Researcher: How does a small helical binder hold a surface where hydrophobic side chains lie among charged and polar ones? It has to cover the greasy parts without leaving buried polar groups unpaired. The target is the tail tube protein of a Bacillus phage.

Target sequence: MPKDFPLQFKNEFSLDVTPDGATQTFERLAAGLKTVEPNNNENIDQTPYYDGNGMADSDVTGGQLVFTCTLDRVNNDPVQDYILSKIFEFGVSRRTTCKWKTPQGELIEGPVTIANIAPPGGDANAKGEWTFEIHFNGKPTVTPAP

Starting minibinder, 78 residues: SSPVFKQLKKMLRAYAEILGSKELKELLEKVESGEVSSFDDLQKQMDEAFQKALASGEQPSLVKKLYKNFQRFVRQNQ

Predicted starting complex, target first:
């Protein structure tokens, strides 16, 4: 097998489940996790050219990294318990820290807000699927692969 | 029904799913059937279910967190 063909790299996500405590406790967001969809949510500013004819330059003025996640409930999973327990808490209580290890081995980490926690639709249906979002507050720190 | 009752029902549905609680699911069925239809009746029965869950010792950290949120909501709406 060619040594330059990487095998089995996955994105790994962890959350601090004790953000109000004296020490952080990172737990893997993995059990029951079905999808993680990243979005940079770019802010795009369109400014007319100096000639005034309505032609525009597009500038990306900012962004926010957001992961939209779905999961099936797994009882006694510490990161699920943390996220889901926040469903009716608001404000700064939704803040914690996320670590994202890329398939290339980079560690991307920073403060996040857990948002849009939504229970499964309707009564106890067969899917039992939860959705939530992880919003990075500001620019995350990137640590290169070892 | 009132907006406060509707919100408490929404909380009940979420807590039943989060805890995997048969007792909370049975209470939700009573609310959906109309057998439980007042805020005061619902909050009392939810409080009883939480007390039983605490006494059982299953998922104690999670039960305590949800109970605290439930109690805060009830206080804010009495």
């Amino acid at each position: 097998m060619p040594k330059d063909f990487p095998l089995q790299f996955k994105n790994e996500f962890s959350l601090d489940v004790t953000p109000d405590g004296a020490t952080q406790t990172f737990e893997r967001l993995a059990a029951g996790l079905k999808t993680v969809e990243p979005n940079n949510n770019e802010n795009i500013d369109q400014t007319p050219y100096y000639d005034g004819n309505g032609m525009a330059d597009s500038d990306v003025t900012g962004g926010q990294l957001v992961f939209t996640c779905t999961l099936d409930r797994v009882n006694n999973d510490p990161v699920q318990d943390y996220i889901l327990s926040k469903i009716f808490e608001f404000g700064v209580s939704r803040r914690t820290t996320c670590k994202w290890k890329t398939p290339q081995g980079e560690l991307i980490e920073g403060p996040v807000t857990i948002a849009n926690i939504a229970p499964p639709g309707g009564d106890a249906n067969a899917k039992g699927e939860w959705t939530f979002e992880i919003h990075f507050n500001g620019k995350p720190t990137v640590t290169p692969a070892p | 029904s009132s907006p406060v009752f509707k919100q408490l029902k929404k909380m009940l549905r979420a807590y039943a799913e989060i805890l995997g609680s048969k007792e909370l699911k049975e209470l939700l069925e009573k609310v959906e059937s109309g057998e439980v239809s007042s805020f005061d009746d619902l909050q009392k029965q939810m409080d009883e279910a939480f007390q039983k869950a605490l006494a059982s010792g299953e998922q104690p950290s999670l039960v305590k967190k949800l109970y605290k949120n439930f109690q805060r909501f009830v206080r804010q709406n009495q």

Modeller: Every structure and binding outcome here is a computed prediction, not a measurement. In the binder's first helix, Met11, Ala14 and Tyr15 gather around target Phe88, and Glu17 rests on target Trp130. Binder Ile18 meets target Leu84 and Trp130, with a backbone hydrogen bond to Arg73. In the fourth helix, Leu62 lies against target Asp81 and Ser85, Lys65 and Leu66 also touch that serine, and Asn69 hydrogen bonds to target Glu89. Each step is built on and compared with the reference, the best design so far.

Researcher: What comes of changing Lys25 to Asn and Glu29 to Ala in the binder's second helix?

Modeller: The pair is predicted to be severely damaging. Neither position keeps in contact with the target, before or after, yet binder Ile18 loses its backbone hydrogen bond to target Arg73. An indirect effect is possible, but the contacts at the changed positions offer no explanation.

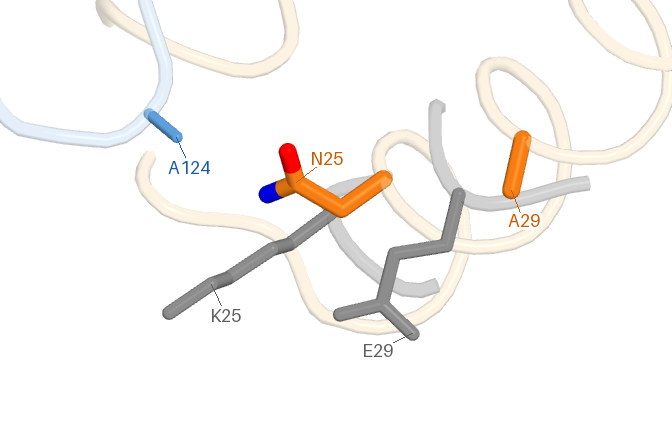
Lys25 to Asn and Glu29 to Ala, with old side chains in gray, new ones in orange and target Ala124 in blue. Dashes in these pictures mark polar contacts in a single prediction; the text counts only contacts that most of the models share.

Researcher: And Lys10 to Tyr, Met11 to Leu, Arg13 to Asn and Lys25 to Ile?

Modeller: This step is predicted to be highly damaging, and the binder has no reliable placement. Met11 lies against target Phe88 in the reference, while Lys10 grazes it. Branched leucine may fit that ring less well than flexible methionine, though no change is isolated.

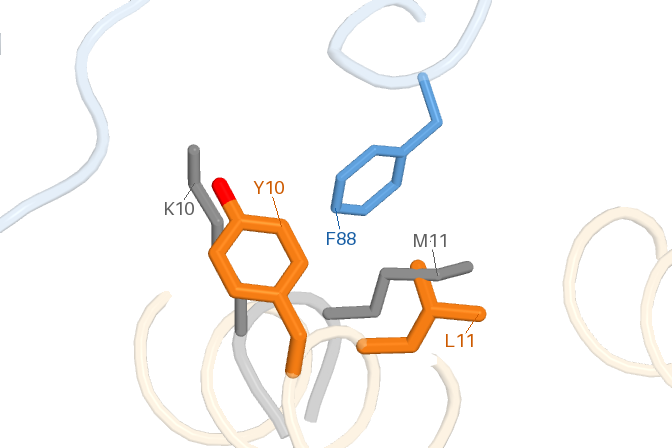
Met11 to Leu and Lys10 to Tyr, with target Phe88.

Researcher: What about Arg13 to Ile, Tyr15 to Lys, Leu19 to Glu and Leu62 to Val?

Modeller: Together they are predicted to be very damaging. The variant's position is uncertain, so only the old contacts guide us. It trades an aromatic neighbor of target Phe88 for a charge and shortens the side chain on target Asp81 and Ser85. Either could cost packing.

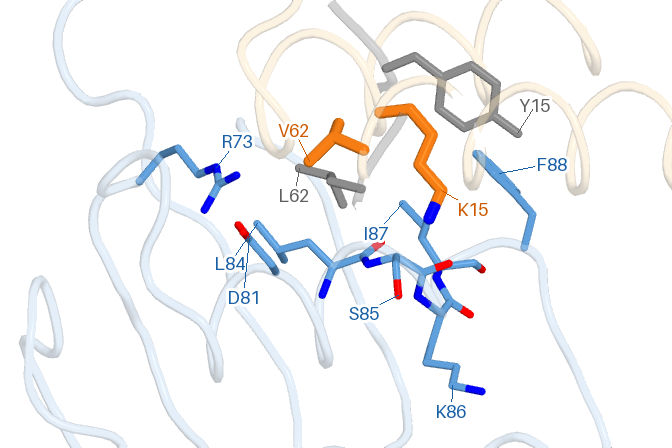
Leu62 to Val and Tyr15 to Lys, overlaid on the reference pose, with target Asp81, Ser85 and Phe88.

Researcher: How do Lys10 to Arg and Arg13 to Trp fare in the first helix?

Modeller: They are predicted to be severely damaging, leaving no trustworthy pose. Lys10 only brushes target Phe88 and Arg13 has no lasting target partner, so the old contacts do not account for so large an effect.

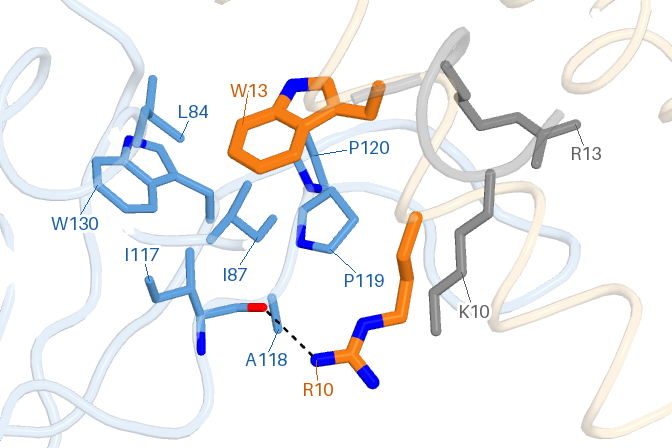
Arg13 to Trp and Lys10 to Arg, with target Ile87, Pro119 and Trp130.

Researcher: Suppose the changes are Ala14 to Met and Asn69 to Trp.

Modeller: That is predicted to be highly damaging, with the binding arrangement unresolved. Both side chains grow, one beside target Phe88 and one beside target Glu89. A bulky indole may be unable to reproduce the small amide's hydrogen bond to that glutamate.

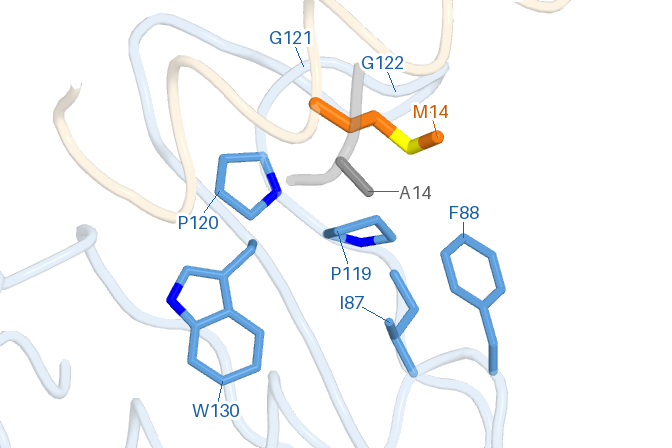
Ala14 to Met, with target Ile87, Phe88 and Pro119.

Researcher: What follows from Ala14 to Tyr, Tyr15 to Phe, Ile18 to Gln and Gln59 to Asn?

Modeller: The set is predicted to be very damaging, and its new contacts cannot be read reliably. Tyrosine might crowd target Phe88 where alanine fits, and glutamine puts a polar group where isoleucine covers target Leu84 and Trp130. Gln59, in a binder loop, makes only glancing contact to begin with.

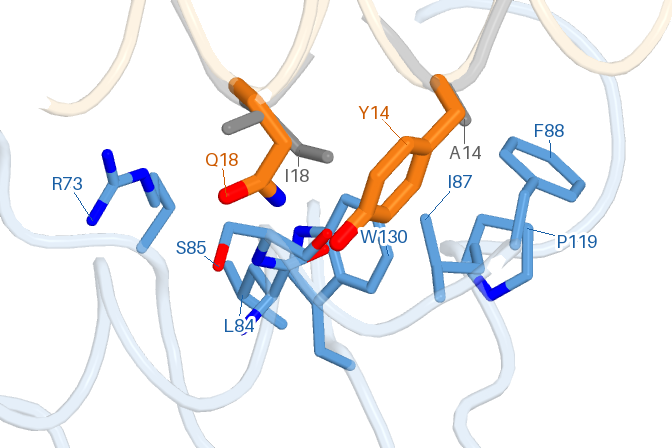
Ala14 to Tyr and Ile18 to Gln, laid onto the reference pose, with target Leu84, Phe88 and Trp130.

Researcher: And Tyr15 to Leu, Glu17 to Tyr, Ile18 to Tyr and Arg72 to His?

Modeller: These are predicted to be damaging. Leu15 still meets target Phe88, and position 72 remains unengaged. Tyr17 leaves target Trp130 for Pro120 and Gly128, hydrogen bonding to the glycine backbone. Tyr18 keeps the old contacts and adds target Ile87, Pro119 and a hydrogen bond to the Ala118 backbone. However, the binder shifts, and target Phe88 gains binder Asn69 while losing Ala14. The added contacts may come at the price of a poorer overall fit.

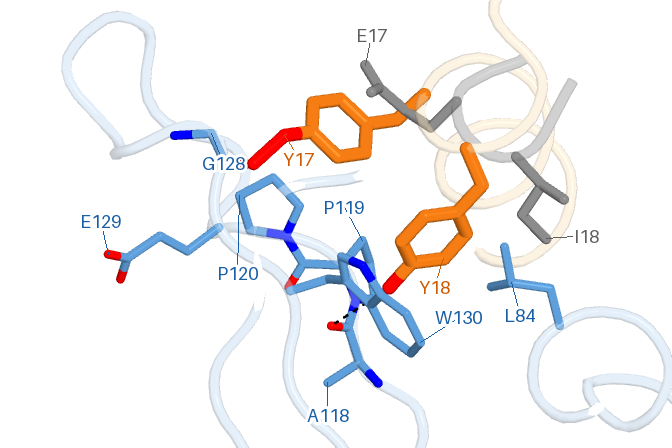
Ile18 to Tyr and Glu17 to Tyr, with target Ala118, Pro119, Pro120, Gly128 and Trp130.

Researcher: What happens with Ala14 to Met and Leu62 to Ile?

Modeller: This pairing is predicted to be damaging. Met14 keeps target Phe88 and reaches Ile87 and Pro119, while Ile62 keeps target Asp81 but exchanges Ser85 for Leu84. Isoleucine branches close to the backbone and suits helices less well than leucine, which could matter, as could the bulk at 14.

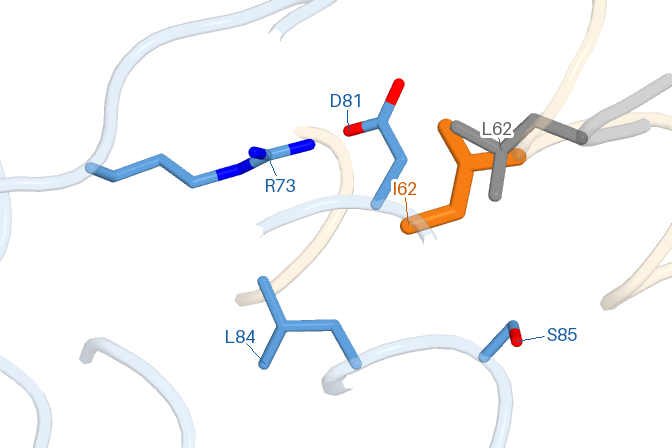
Leu62 to Ile, with target Asp81, Leu84 and Ser85.

Researcher: How about Glu26 to Asp and Asn69 to Gln?

Modeller: The step is predicted to be advantageous, and both changes enter the reference. Gln69 retains the hydrogen bond to target Glu89, adds one to the Ser85 backbone and leans on Phe88. Binder Arg72 also forms a salt bridge with target Glu89. An extra methylene plausibly gives the amide a better reach. Position 26 stays off the interface, though its contribution cannot be separated.

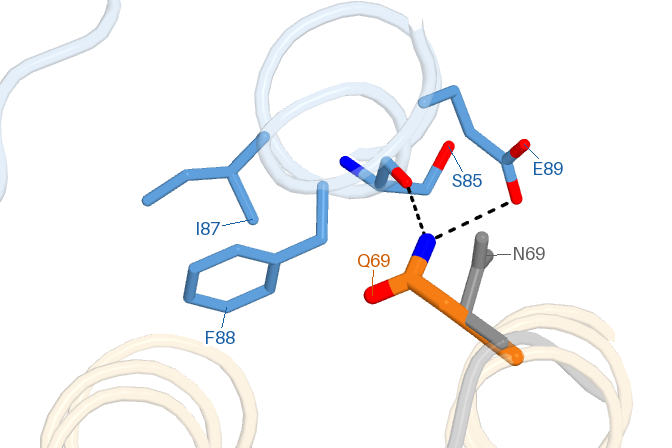
Asn69 to Gln, with target Ser85, Phe88 and Glu89.

Researcher: From there, what do Met11 to Ala, Glu17 to His, Leu62 to Glu and Gln69 to Lys do?

Modeller: They are predicted to be severely damaging, and no dependable pose emerges. Alanine offers target Phe88 less surface, Glu62 could repel target Asp81, and lysine replaces the amide linking target Ser85 and Glu89. Glu17, which rests on target Pro120 in this reference, is replaced too, so the blame may be shared.

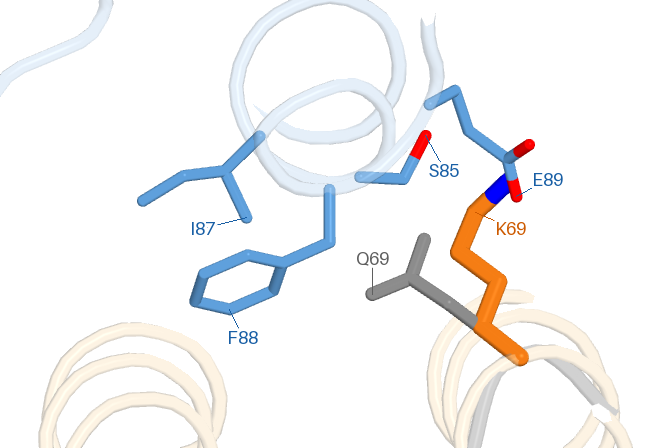
Gln69 to Lys, superimposed on the reference pose, with target Ser85, Phe88 and Glu89.

Researcher: And Ala14 to Val with Gln69 to Leu?

Modeller: That combination is predicted to be highly damaging, with the binder's placement in doubt. Both original residues touch target Phe88. Leucine's side chain cannot make glutamine's hydrogen bonds, and valine is wider and less helix-friendly than alanine, so either could disturb the fit.

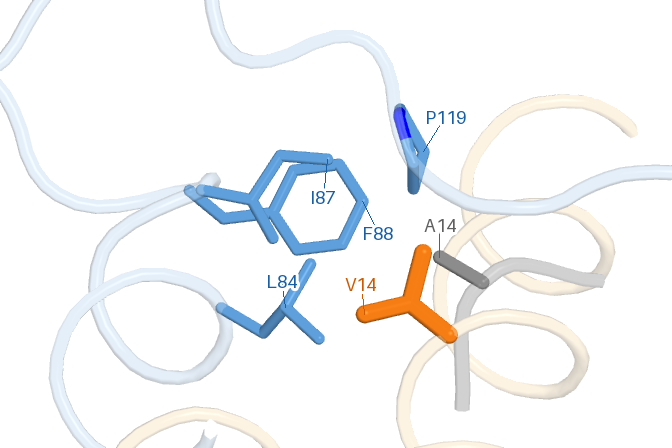
Ala14 to Val, with target Ile87, Phe88 and Pro119.

Researcher: What is the outcome of Ile18 to Val and Gln59 to Glu?

Modeller: It is predicted to be very damaging. Val18 keeps target Leu84 but loses Ile87 and the backbone hydrogen bond to Arg73. Where Gln59 only skims the surface, Glu59 forms a salt bridge with target Arg73 and touches Asn75, but also sits near negatively charged Asp81. Binder Gln69 loses its hydrogen bond to target Glu89. The salt bridge apparently cannot offset the repulsion and lost contacts.

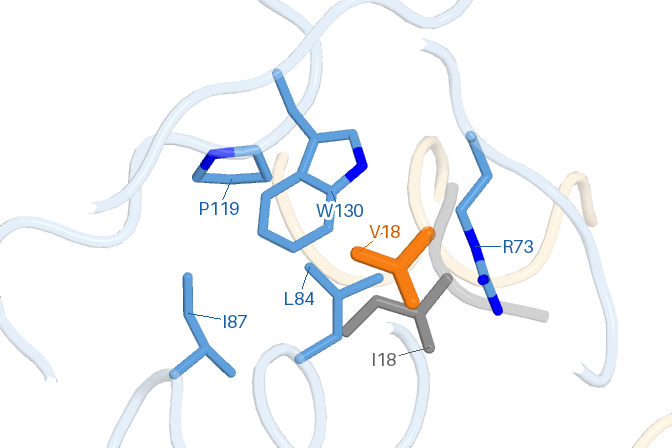
Ile18 to Val, with target Arg73, Leu84 and Ile87.

Researcher: What about Leu12 to Val, Glu17 to Gln, Lys25 to Asn and Leu28 to Phe?

Modeller: These are predicted to be advantageous, and all four are carried into the reference. Positions 12, 25 and 28 have no stable target contact in either design. Gln17 only grazes target Pro119 and Pro120, whereas Glu17 presses against the latter. Removing that charge or adjusting the binder's own packing might help, but the contacts leave the gain unexplained. Asn25 also appears in the first step, a caution against judging one change by its group.

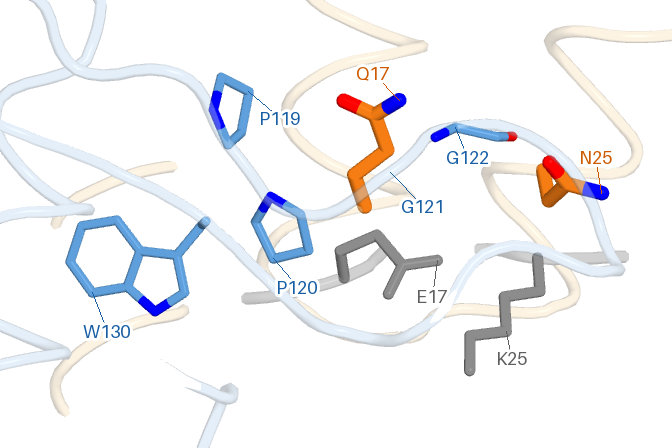
Glu17 to Gln and Lys25 to Asn, with target Pro119, Pro120 and Trp130.

Researcher: How do Leu62 to Val and Leu66 to Asn fare in the fourth helix?

Modeller: They are predicted to be severely damaging, and the complex is poorly defined. In the reference, Leu62 now contacts target Asp81 and Leu66 covers target Ser85. Shorter replacements, both less favorable in a helix, may fail to maintain that face, even though its partners are polar.

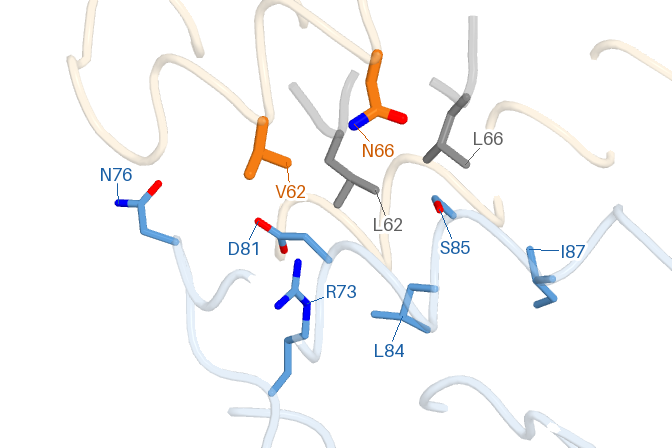
Leu62 to Val and Leu66 to Asn, with target Asp81, Leu84 and Ser85.

Researcher: And Gln7 to Ser, Ala14 to Gln, Gln59 to Arg and Leu66 to Ala?

Modeller: This group is predicted to be highly damaging, without a credible pose. Gln7 and Gln59 touch the target only lightly in the reference. Possible causes include crowding at target Phe88 from Gln14, thinner cover of target Ser85 from Ala66, and a new positive charge near target Arg73.

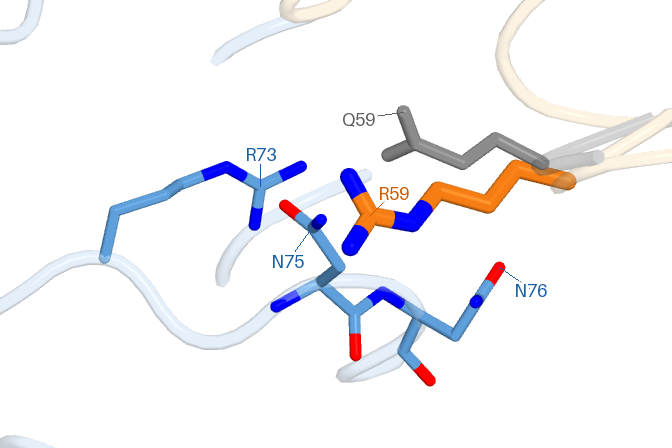
Gln59 to Arg, overlaid on the reference pose, with target Arg73, Asn75 and Asn76.

Researcher: What comes of Met11 to Asp and Leu62 to Val?

Modeller: The two are predicted to be very damaging, and the binder cannot be placed with confidence. Aspartate is costly to bury and probably a poor substitute for methionine against target Phe88. Valine shortens the side chain facing target Asp81. Every variant with Val62 so far fares badly, but always alongside other changes.

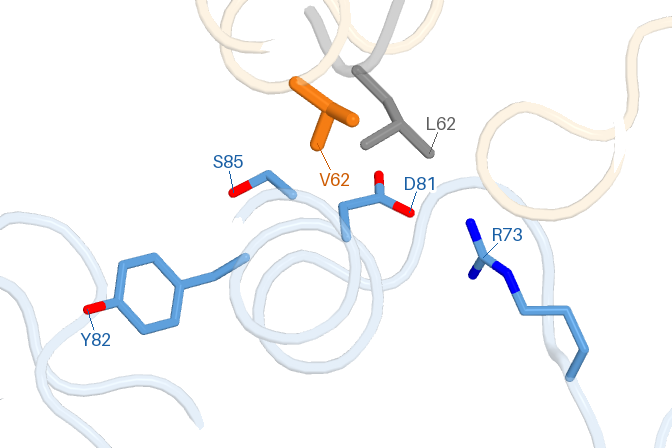
Leu62 to Val, with target Asp81, Tyr82 and Ser85.

Researcher: Suppose the step is Gln7 to Trp, Gln59 to Glu, Leu62 to Ala and Gln69 to Met.

Modeller: It is predicted to be severely damaging, with no reliable new contacts to inspect. Methionine has roughly glutamine's length but lacks the amide that bonds to target Ser85 and Glu89. Ala62 may also lose its reach to target Asp81, and Glu59 may repel that aspartate.

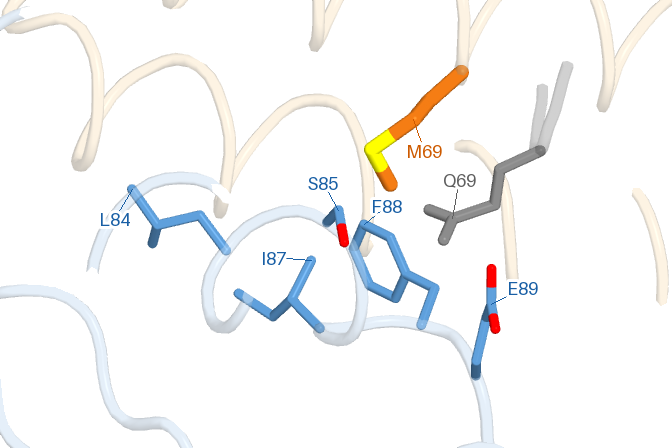
Gln69 to Met, with target Ser85, Phe88 and Glu89.

Researcher: What about Gln17 to Glu, Asn25 to Lys, Phe28 to Leu and Gln69 to Asn?

Modeller: Restoring these starting residues is predicted to be highly damaging. Glu17 settles against target Pro120 and Gly121, while 25 and 28 remain off the interface. Asn69 still hydrogen bonds to target Glu89 and the Ser85 backbone, but no longer nestles against Phe88 and Glu89, and binder Arg72 loses its salt bridge. Glutamine's value may therefore extend beyond hydrogen bonding, although the other reversions could contribute.

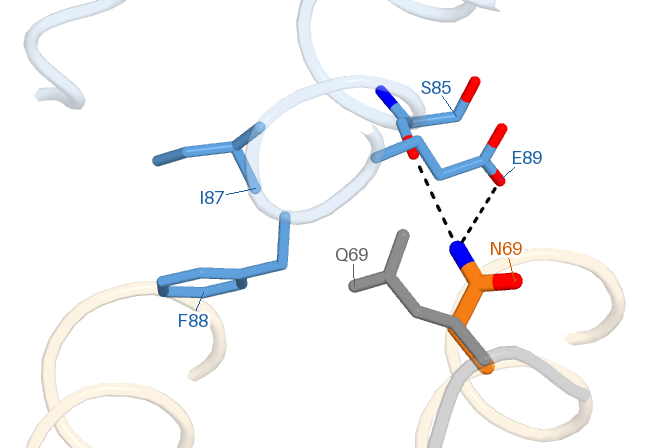
Gln69 to Asn, with target Ser85, Phe88 and Glu89.

Researcher: And Lys10 to Met with Ile18 to Val?

Modeller: That is predicted to be damaging. Position 10 still just brushes target Phe88, and Val18 meets target Leu84 as Ile18 does. Valine may fill the space less completely, consistent with its earlier appearance, but the contacts show no clear cause.

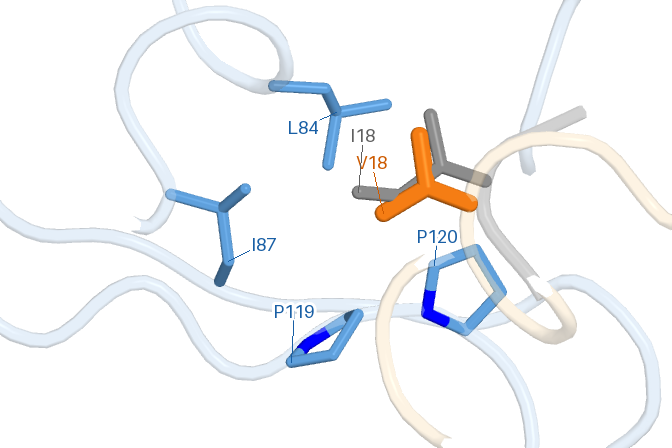
Ile18 to Val, with target Leu84, Ile87 and Pro119.

Researcher: Which design comes out best overall?

Modeller: The one carrying Leu12 to Val, Glu17 to Gln, Lys25 to Asn, Glu26 to Asp, Leu28 to Phe and Asn69 to Gln. Together these are predicted to be strongly advantageous over the start, and the interface is modelled with confidence.

Final sequence: SSPVFKQLKKMVRAYAQILGSKELNDLFEKVESGEVSSFDDLQKQMDEAFQKALASGEQPSLVKKLYKQFQRFVRQNQ

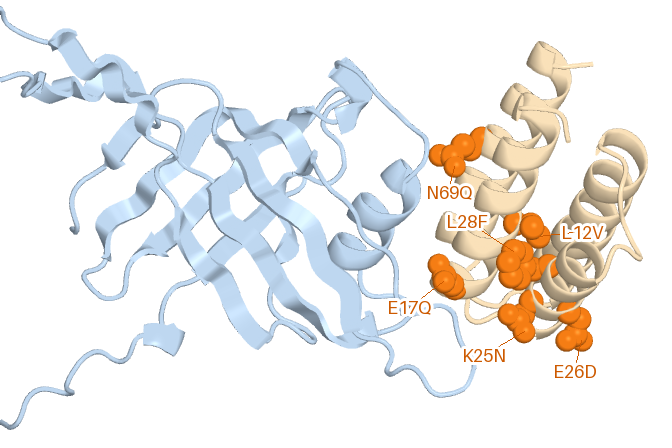
The whole final complex, with the target in pale blue, the binder in pale orange and side chains that differ from the start as orange spheres.

Researcher: So what does this target want from a binder?

Modeller: The predictions favor a hydrophobic cradle for target Phe88, made of flexible Met11, small Ala14 and aromatic Tyr15, with binder Ile18 covering target Leu84. On the fourth helix they favor leucines at 62 and 66 against target Asp81 and Ser85, with binder Lys65 alongside. Position 69 does best as glutamine, an amide long enough to touch target Phe88 while bonding to the Ser85 backbone and Glu89, and binder Arg72 supplies a positive partner for that glutamate.

They disfavor charges at binder positions 11 and 15, extra bulk at 14, shorter side chains at 18, 62 and 66, acids near target Asp81, and loss of the amide at 69. Because the changes come in groups, each preference is an inference. Overall, the predictions favor preserving the fit around target Phe88 and Glu89 over reaching for more surface.